User: The target is the bacterial phosphohistidine phosphatase SixA: MRLLIIRHAIAVARETPGIPDTDRPLTEEGEAKFREAARGLARLVDSPDALLTSPWLRAAQTARIAGEAWGKIQPMETEVLAGGSFEEQAAVLDGYPESATVAVVGHEPYVSALLARLLGSKQEDRLTFKKGGAALVEVPGRLADGGQLLWFLPPKVLRKLGG

The starting binder is a nanobody, numbered sequentially along its chain: EVQLQESGGGLVQAGGSLRLSCAASGSLSRFRLYGWYRQAPGKQREVVAVILNDGTTYYVDSVKGRFTISRDNAKNTVYLQMNSLKPEDTAVYYCNVIPKTRPGRSEWGKGTLVTVSS

Predicted complex (target, then binder):
């Protein structure tokens, strides 16, 4: 399968009064910037067979914007993208056929940890995603057997493609 | 199918310059995005610089102002001019291109080693 890993877009700050961490929404700027980045993603990757997201609001909102850019794909929420182990993530993702393209929206440090595990690198050497950034990985077998990086792009490059 | 061949790597003193070349076996017009990545020992590949068809560029913060990406469509070649080199720039440098078609296949070169000594 091809796995598109997306870090959620810019959200309100962690210390925003009266807002629990799981309920932090995207900022207006974060939404506007990610609409542009999502158009760029749609130019790089065909409409995925599935769009999965963390249920936390900032990820769910990011997934909704991405789904709109691909012609209204409905995101599916899964807790494994909100801090699940690699094994829990693999249990969900290994259920998709070899020919599938699957997009996932998650959080740091979990999206970087997932990418490092797929590429066979040490966790302390992992690449970090910027908010609204993405990586595409070719995974020919099971997630545990690893994959090959096709690209890893910051949101600024995705926005330039989208514009 | 396009093959990419990087060249221009080598050993250089800190503060020096190198120019990397990425020669494509076919027309660059087939691609929408051209990038240079690097991989330091024991680390993942990271994006260094990107150029789009319209000439728009991107640089990672650590190289901004020191590195310049460019392309020559007549020679089917992408360049990375690296100035004011630092020991932290030591890595294998890889060329990557993303085709215009969707879903895009990316193409990677074999890499060229850059070693910056203090």
């Amino acid at each position: 399968m091809r796995l598109l890993i997306i870090r959620h877009a810019i959200a309100v700050a962690r210390e925003t009064p009266g807002i629990p961490d799981t309920d932090r929404p995207l900022t207006e700027e974060g939404e506007a910037k990610f609409r542009e980045a999502a158009r760029g993603l749609a130019r790089l990757v065909d409409s995925p067979d599935a769009l999965l997201t963390s249920p936390w609001l900032r990820a769910a909102q990011t997934a909704r914007i991405a789904g709109e850019a691909w012609g209204k794909i409905q995101p599916m929420e899964t807790e494994v993208l909100a801090g699940g182990s690699f094994e829990e993530q693999a249990a969900v993702l290994d259920g998709y056929p070899e020919s599938a393209t699957v997009a996932v929206v998650g959080h740091e440090p979990y999206v970087s940890a997932l990418l490092a595990r797929l590429l066979g690198s040490k966790q302390e050497d992992r690449l970090t995603f910027k908010k609204g950034g993405a990586a595409l990985v070719e995974v020919p077998g099971r997630l545990a057997d690893g994959g090959q990086l096709l690209w890893f792009l910051p949101p600024k490059v995705l926005r330039k493609l989208g514009g | 199918e396009v093959q990419l061949q990087e060249s221009g790597g080598g050993l250089v003193q800190a503060g020096g310059s190198l120019r990397l070349s990425c020669a494509a076996s076919g027309s660059l017009s087939r691609f929408r995005l051209y990038g240079w990545y690097r991989q330091a020992p024991g680390k993942q590949r990271e994006v260094v610089a990107v150029i789009l068809n319209d000439g728009t560029t991107y640089y990672v913060d650590s190289v901004k102002g020191r590195f310049t990406i460019s392309r020559d469509n007549a020679k089917n070649t992408v360049y990375l001019q690296m100035n004011s080199l630092k020991p932290e720039d030591t890595a294998v440098y890889y060329c990557n291109v993303i085709p215009k078609t969707r879903p895009g296949r990316s193409e990677w070169g074999k890499g060229t080693l850059v070693t910056v000594s203090s």

Where do they meet?

Expert: The site combines the target's strand around Leu149 to Leu153, the helix carrying Lys156 to Leu161, and the stretch from Ala42 to Asp46. All three nanobody CDR loops take part, along with framework residues. Every structure here is computed, and every verdict on binding comes from a prediction, not a measurement. Each candidate is compared with the parent, the best design so far.

User: How does R32K look for binding?

Expert: Poor; predicted binding deteriorates. Arg32 in CDR1 rests against the target's Arg43 and Leu161, despite sharing Arg43's charge. Lysine trades that packing for a hydrogen bond to the Arg43 backbone. The pose shifts, and although new contacts form, the binder's Lys43 loses its salt bridge to the target's Asp125.

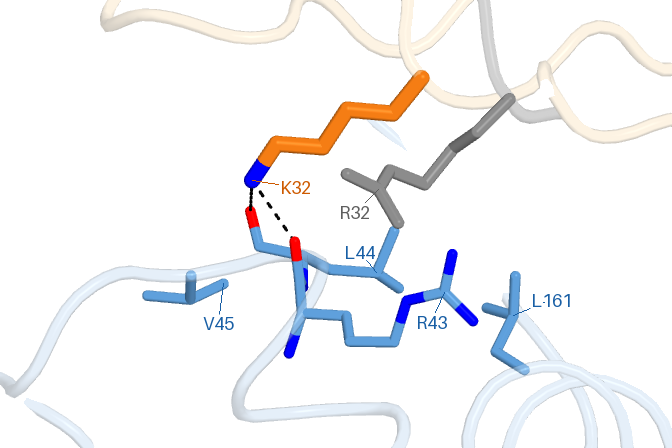
R32K, with the old side chain gray, the new one orange, and target residues including Arg43 and Leu161 blue. Here and below, any dashes link polar atoms that lie close in one sampled model; the description keeps to bonds found in a majority of the models.

User: How should P103S be ranked against the parent?

Expert: Far above it in predicted binding, so it becomes the parent. Pro103 in CDR3 lies against the target's Asp46, while serine only grazes Asp46 and Arg2. Nearby, the binder's Arg102 gains contact with the target's Val45, and its Arg105 forms a salt bridge to Glu138. Removing proline's rigid ring may let the loop settle better.

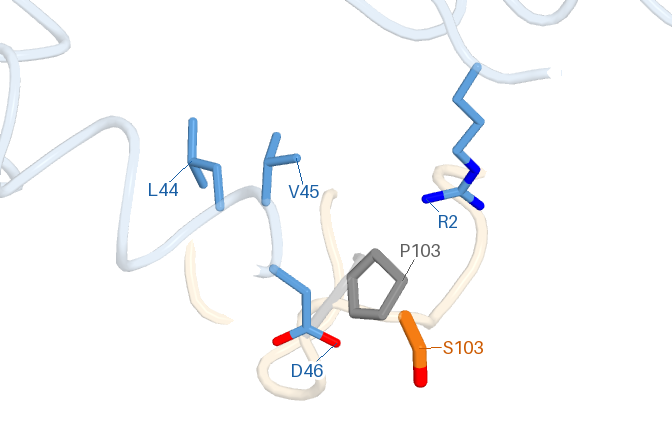
P103S beside the target's Arg2, Val45 and Asp46.

User: Is L52Y a stronger or weaker binder than the parent?

Expert: Much weaker, as modelled. Leu52 in CDR2 sits against the target's Lys160 and Leu161. Tyrosine keeps both and adds packing and a hydrogen bond at Val157, but the binder's Tyr58 loses the target's Lys160, and its Arg105 loses Leu150. The bulkier ring may disturb the surrounding fit.

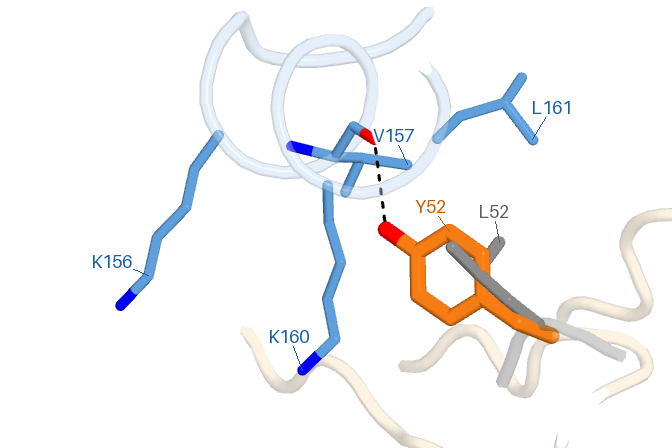
L52Y with the target's Val157, Lys160 and Leu161.

User: I'm thinking about L52I. Worth it?

Expert: Not for binding; no change is expected. Isoleucine has leucine's size and hydrophobic character, and it meets the same target residues, Lys160 and Leu161. The parent keeps Leu52.

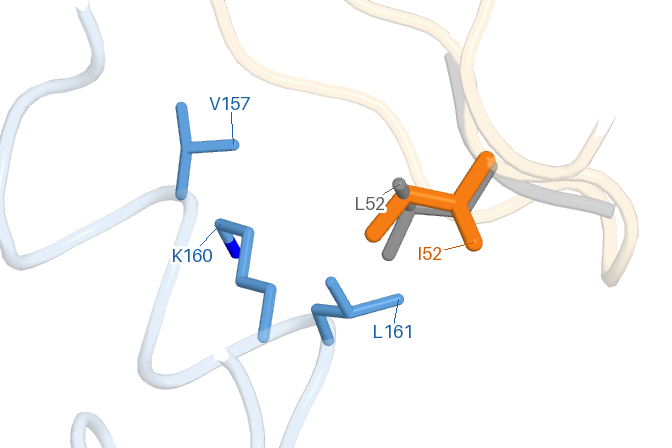
L52I next to the target's Lys160 and Leu161.

User: Consider S106Y. Does it raise, lower or preserve binding?

Expert: It lowers predicted binding sharply. Ser106 in CDR3 hydrogen-bonds to the backbone of the target's Leu150. Tyrosine gives that up to lean on Arg2, Leu150 and Trp151, while the binder's Arg32, Tyr58 and Arg102 each lose some packing. A small polar group seems to suit this strand edge better than a ring.

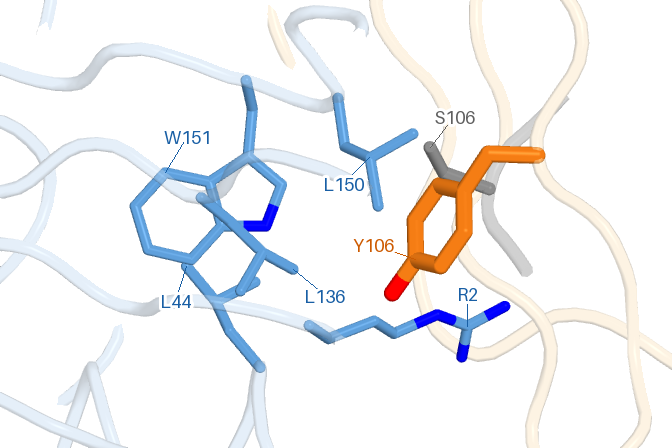
S106Y near the target's Arg2, Leu150 and Trp151, with the old binder laid onto the new pose.

User: Does binding get worse or better with Y34L?

Expert: Better, the prediction says, and the mutation is carried forward. Neither tyrosine nor leucine at this CDR1 position keeps steady contact with the target, and the binder's Arg105 even loses a hydrogen bond to the target's Gln148. The contacts don't explain the gain.

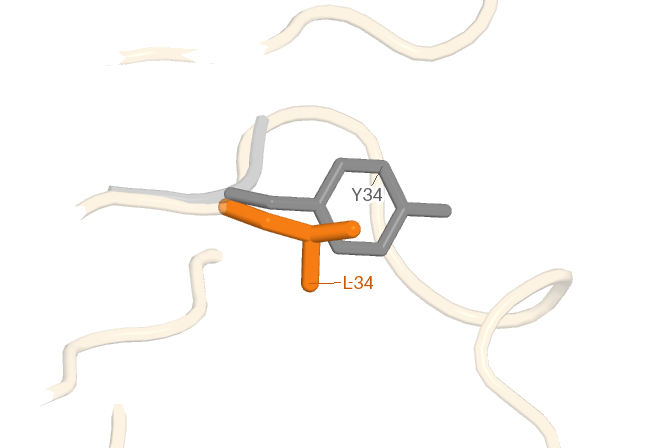
Y34L, with no target residue close enough to draw.

User: How does Y58N look?

Expert: Very poor; predicted binding deteriorates steeply. Tyr58 in CDR2 spreads over the target's Pro154, Lys156 and Val157. With asparagine, no reliable complex emerges. A short polar side chain probably cannot replace the ring's broad nonpolar surface.

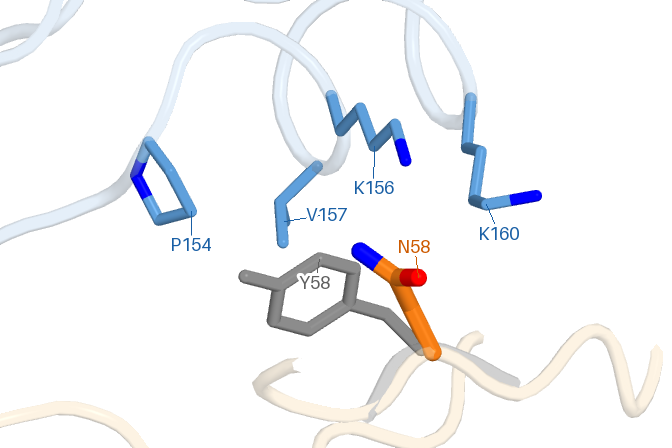
Y58N laid onto the earlier design's pose, by the target's Pro154, Lys156 and Val157.

User: Where does L52E rank against the parent?

Expert: Far below it in computed binding. Glutamate forms a salt bridge to the target's Arg43 and still touches Leu161, but abandons leucine's contact with Lys160. The binder's Thr56 also loses Lys160, and its Lys43 loses the Asp125 salt bridge. The new charge pair apparently cannot make up for the disrupted fit.

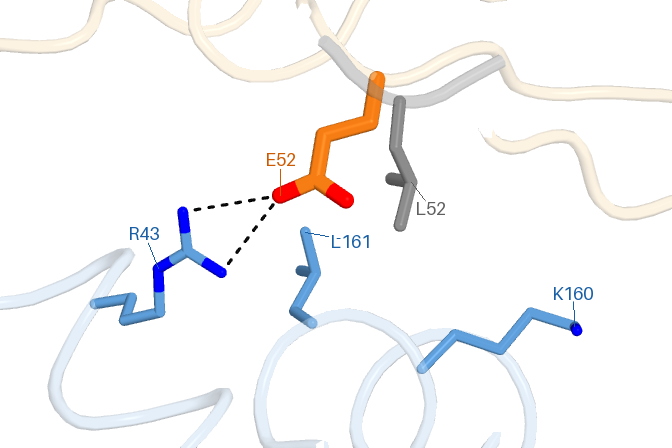
L52E with the target's Arg43, Lys160 and Leu161.

User: Is Y58M stronger or weaker?

Expert: It is predicted to be much weaker. Methionine retains tyrosine's contacts with the target's Lys156 and Val157 but misses Pro154, and a new salt bridge from the binder's Asp61 to Lys156 does not rescue it. Hydrophobicity alone seems insufficient; a flat ring may be needed to cover the proline.

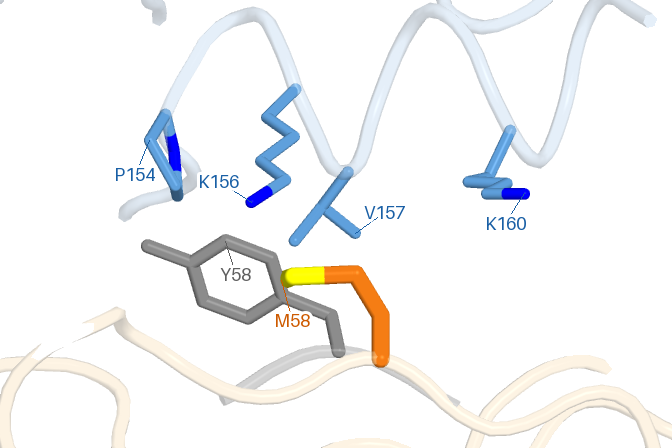
Y58M against the target's Pro154, Lys156 and Val157.

User: Would L33Y be worth making?

Expert: Probably not; binding is predicted to fall a long way. In the parent, CDR1's Leu33 nestles against the target's Leu161. The tyrosine candidate has no dependable pose, so its contacts are unknown, but the larger, polar-tipped ring may fit this nonpolar spot badly.

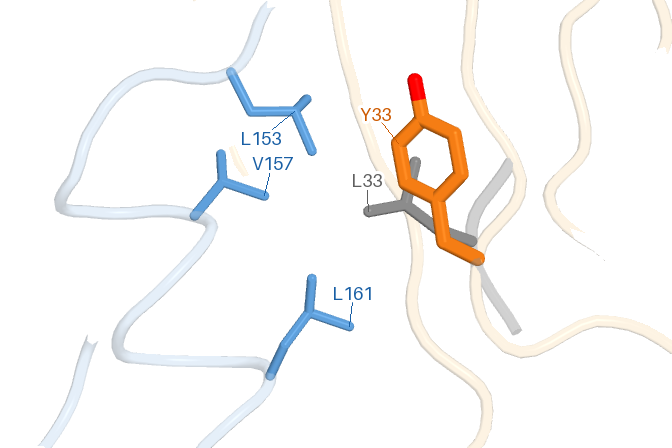
L33Y near the target's Leu153, Val157 and Leu161.

User: Does Y58W raise, lower or preserve binding?

Expert: It raises predicted binding, and this candidate becomes the parent. Tryptophan covers the same target residues as tyrosine: Pro154, Lys156 and Val157. Elsewhere, the binder's Gln44 gains a hydrogen bond to the backbone of the target's Leu127. The wider ring plausibly covers the patch more fully, which fits the losses with asparagine and methionine.

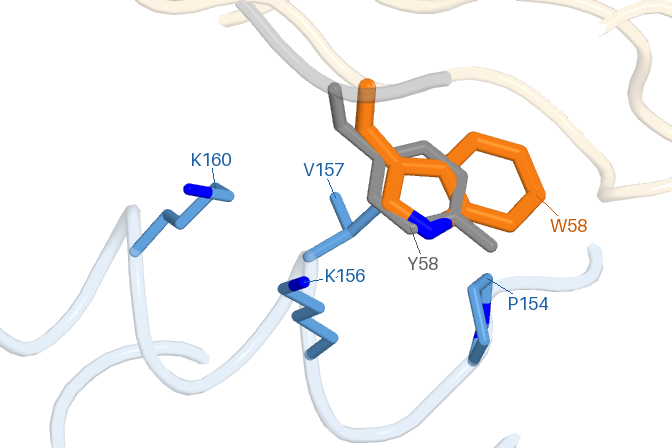
Y58W beside the target's Pro154, Lys156 and Val157.

User: With L33P, does binding get worse or better?

Expert: Much worse, according to the prediction. Leucine's contact with the target's Leu161 gives way to a complex too uncertain to interpret. Proline has less reach and restricts the backbone, so it may both remove that contact and distort CDR1.

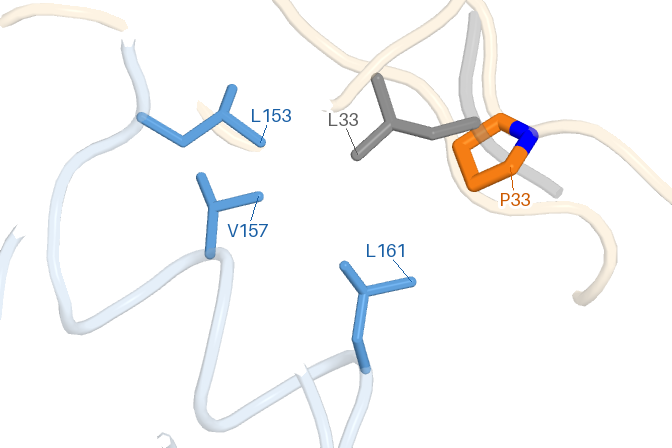
L33P laid onto the earlier design's pose, near the target's Leu153 and Leu161.

User: How does R32L look for binding?

Expert: Unremarkable, with predicted binding about unchanged, so Arg32 stays. In this parent, arginine hydrogen-bonds to the backbone of the target's Arg43 and presses against Arg43 and Leu161. Leucine keeps only the packing. That suggests the packing matters more than the charge or hydrogen bond, consistent with the earlier lysine candidate.

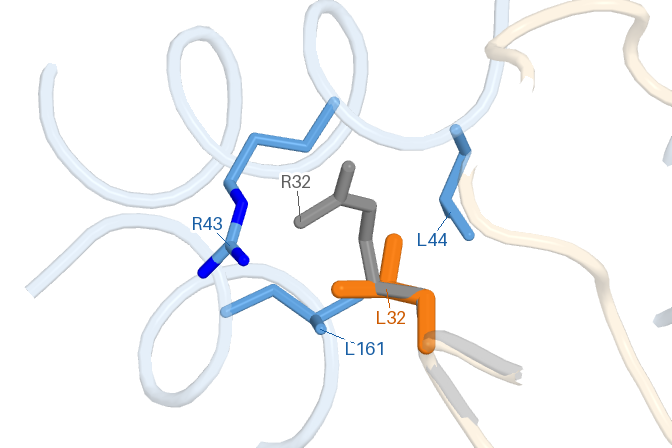
R32L with the target's Arg43, Leu44 and Leu161.

User: How should G104Y be ranked?

Expert: Far below the parent in modelled binding. Gly104 in CDR3 lightly brushes the target's Arg2, Leu44, Val45, Leu136 and Leu150. With tyrosine, the backbone here hydrogen-bonds to Arg2, but the pose moves. The binder's Tyr37 loses its hydrogen bond to the target's Phe152, and the Asp125 salt bridge breaks. There is probably too little room for the ring.

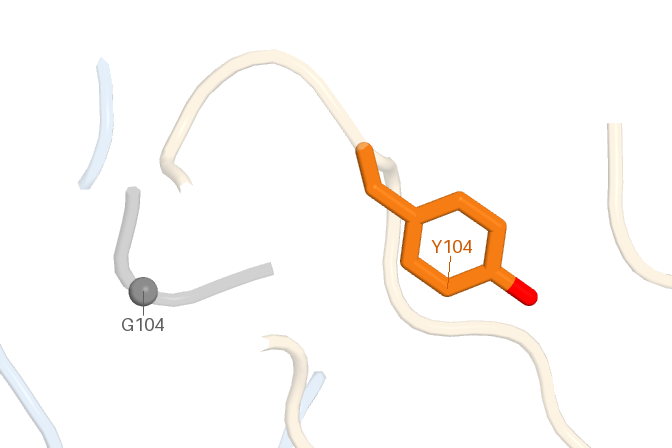
G104Y, with the old binder laid onto the new pose and no target residue near enough to draw.

User: On the current parent, is L52I stronger or weaker?

Expert: Neither; it is predicted to be about on par. With Trp58 and Leu34 now in the binder, isoleucine again reproduces leucine's contacts with the target's Lys160 and Leu161. Either branching pattern seems acceptable, and Leu52 stays.

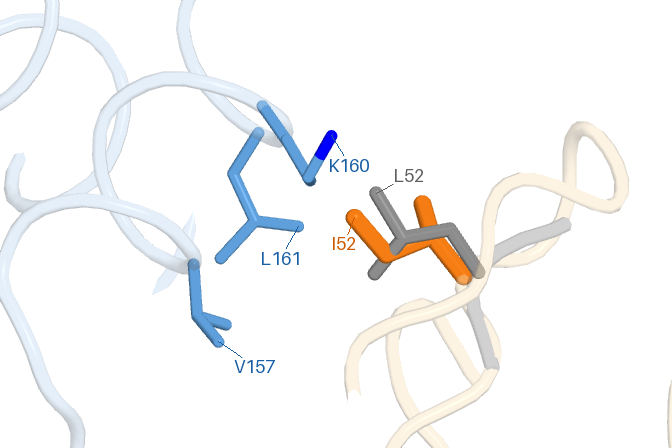
L52I by the target's Val157, Lys160 and Leu161.

User: What about G104E? Worth it?

Expert: Probably not; a large drop in binding is predicted. Of glycine's light contacts, glutamate keeps only a faint one with the target's Arg2. Despite some new contacts elsewhere, the binder's Arg32 loses the target's Leu161, and the Asp125 salt bridge goes. As with tyrosine, the loop may need glycine's small size or backbone freedom.

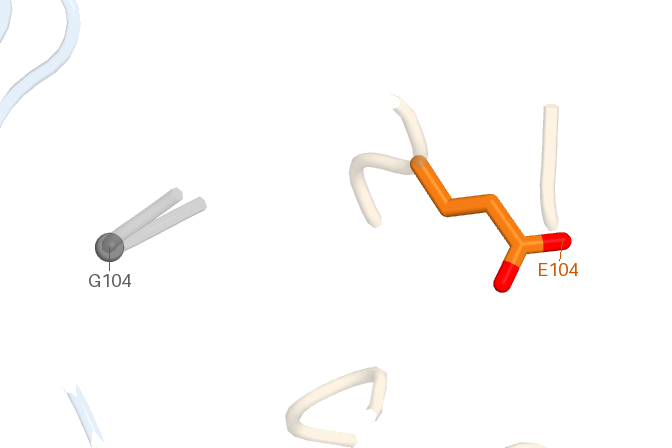
G104E, with the old binder laid onto the new pose and no target residue within drawing range.

User: Consider L33E. Does it raise, lower or preserve binding?

Expert: It lowers computed binding greatly. Glutamate puts a charge where leucine meets the target's nonpolar Leu161, and no trustworthy pose results. Taken with tyrosine and proline, this suggests the position depends on both leucine's shape and its hydrophobicity.

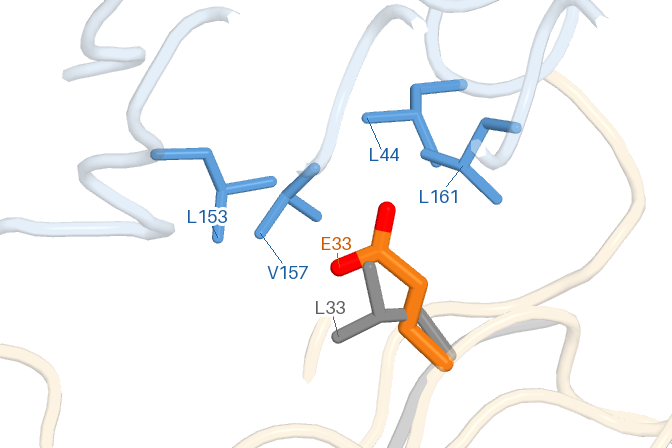
L33E laid onto the earlier design's pose, near the target's Leu44, Leu153 and Leu161.

User: Does binding get worse or better with R32I?

Expert: Most likely neither, going by the prediction. Like leucine, isoleucine drops arginine's hydrogen bond to the target's Arg43 backbone but still rests on Arg43 and Leu161. This again points to packing as the main job here. The parent is unchanged.

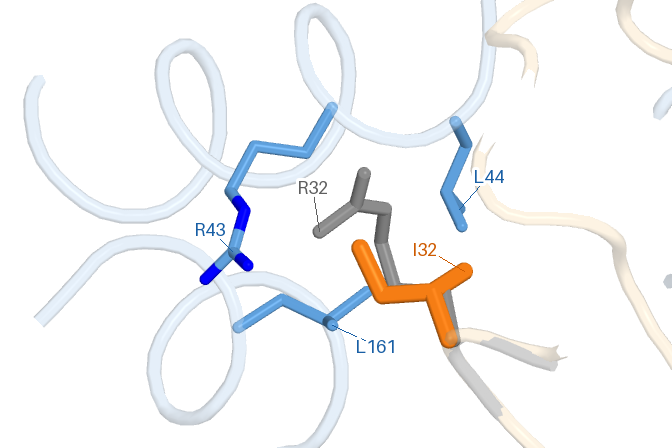
R32I alongside the target's Arg43 and Leu161.

User: Which design is best overall?

Expert: The one carrying P103S, Y34L and Y58W. It is predicted to bind far better than the start, with a confidently modelled interface: EVQLQESGGGLVQAGGSLRLSCAASGSLSRFRLLGWYRQAPGKQREVVAVILNDGTTWYVDSVKGRFTISRDNAKNTVYLQMNSLKPEDTAVYYCNVIPKTRSGRSEWGKGTLVTVSS

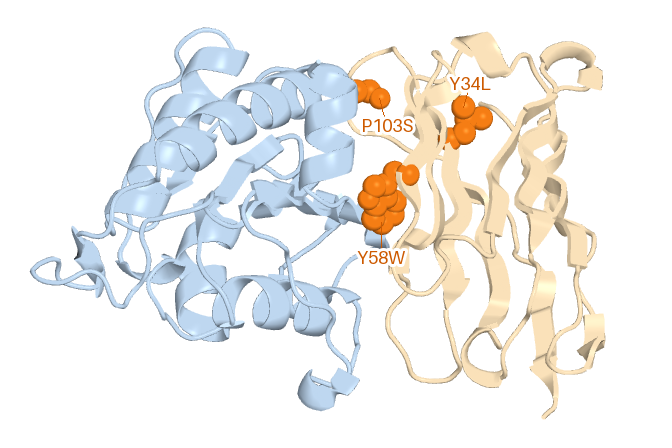
The final complex, with the target pale blue, the binder pale orange and the changed side chains as orange spheres.

User: What does this target want from a binder?

Expert: The predictions favor well-fitted nonpolar contact along the target's Pro154 to Leu161. On the binder, that means a large aromatic at 58, preferably tryptophan, leucine at 33, and leucine or isoleucine at 52. Position 32 accepts arginine, leucine or isoleucine, all lying against the target's Arg43 and Leu161. Leucine is favored over tyrosine at 34, for reasons the contacts leave open.

In CDR3, they favor small residues: Ser103, Gly104 and Ser106. The modelled interface also uses the binder's Tyr37, Asn96 and Trp108 to hydrogen-bond to the target's strand backbone, Ile98 to meet Leu44 and Trp151, and Arg102 and Lys43 to form salt bridges with Asp46 and Asp125, respectively. No mutation tests these residues directly.

The predictions disfavor tyrosine at 33, 52, 104 or 106, glutamate at 33, 52 or 104, proline at 33 or 103, lysine at 32, and losing the ring at 58. A new hydrogen bond or salt bridge is not expected to help when it costs the surrounding fit.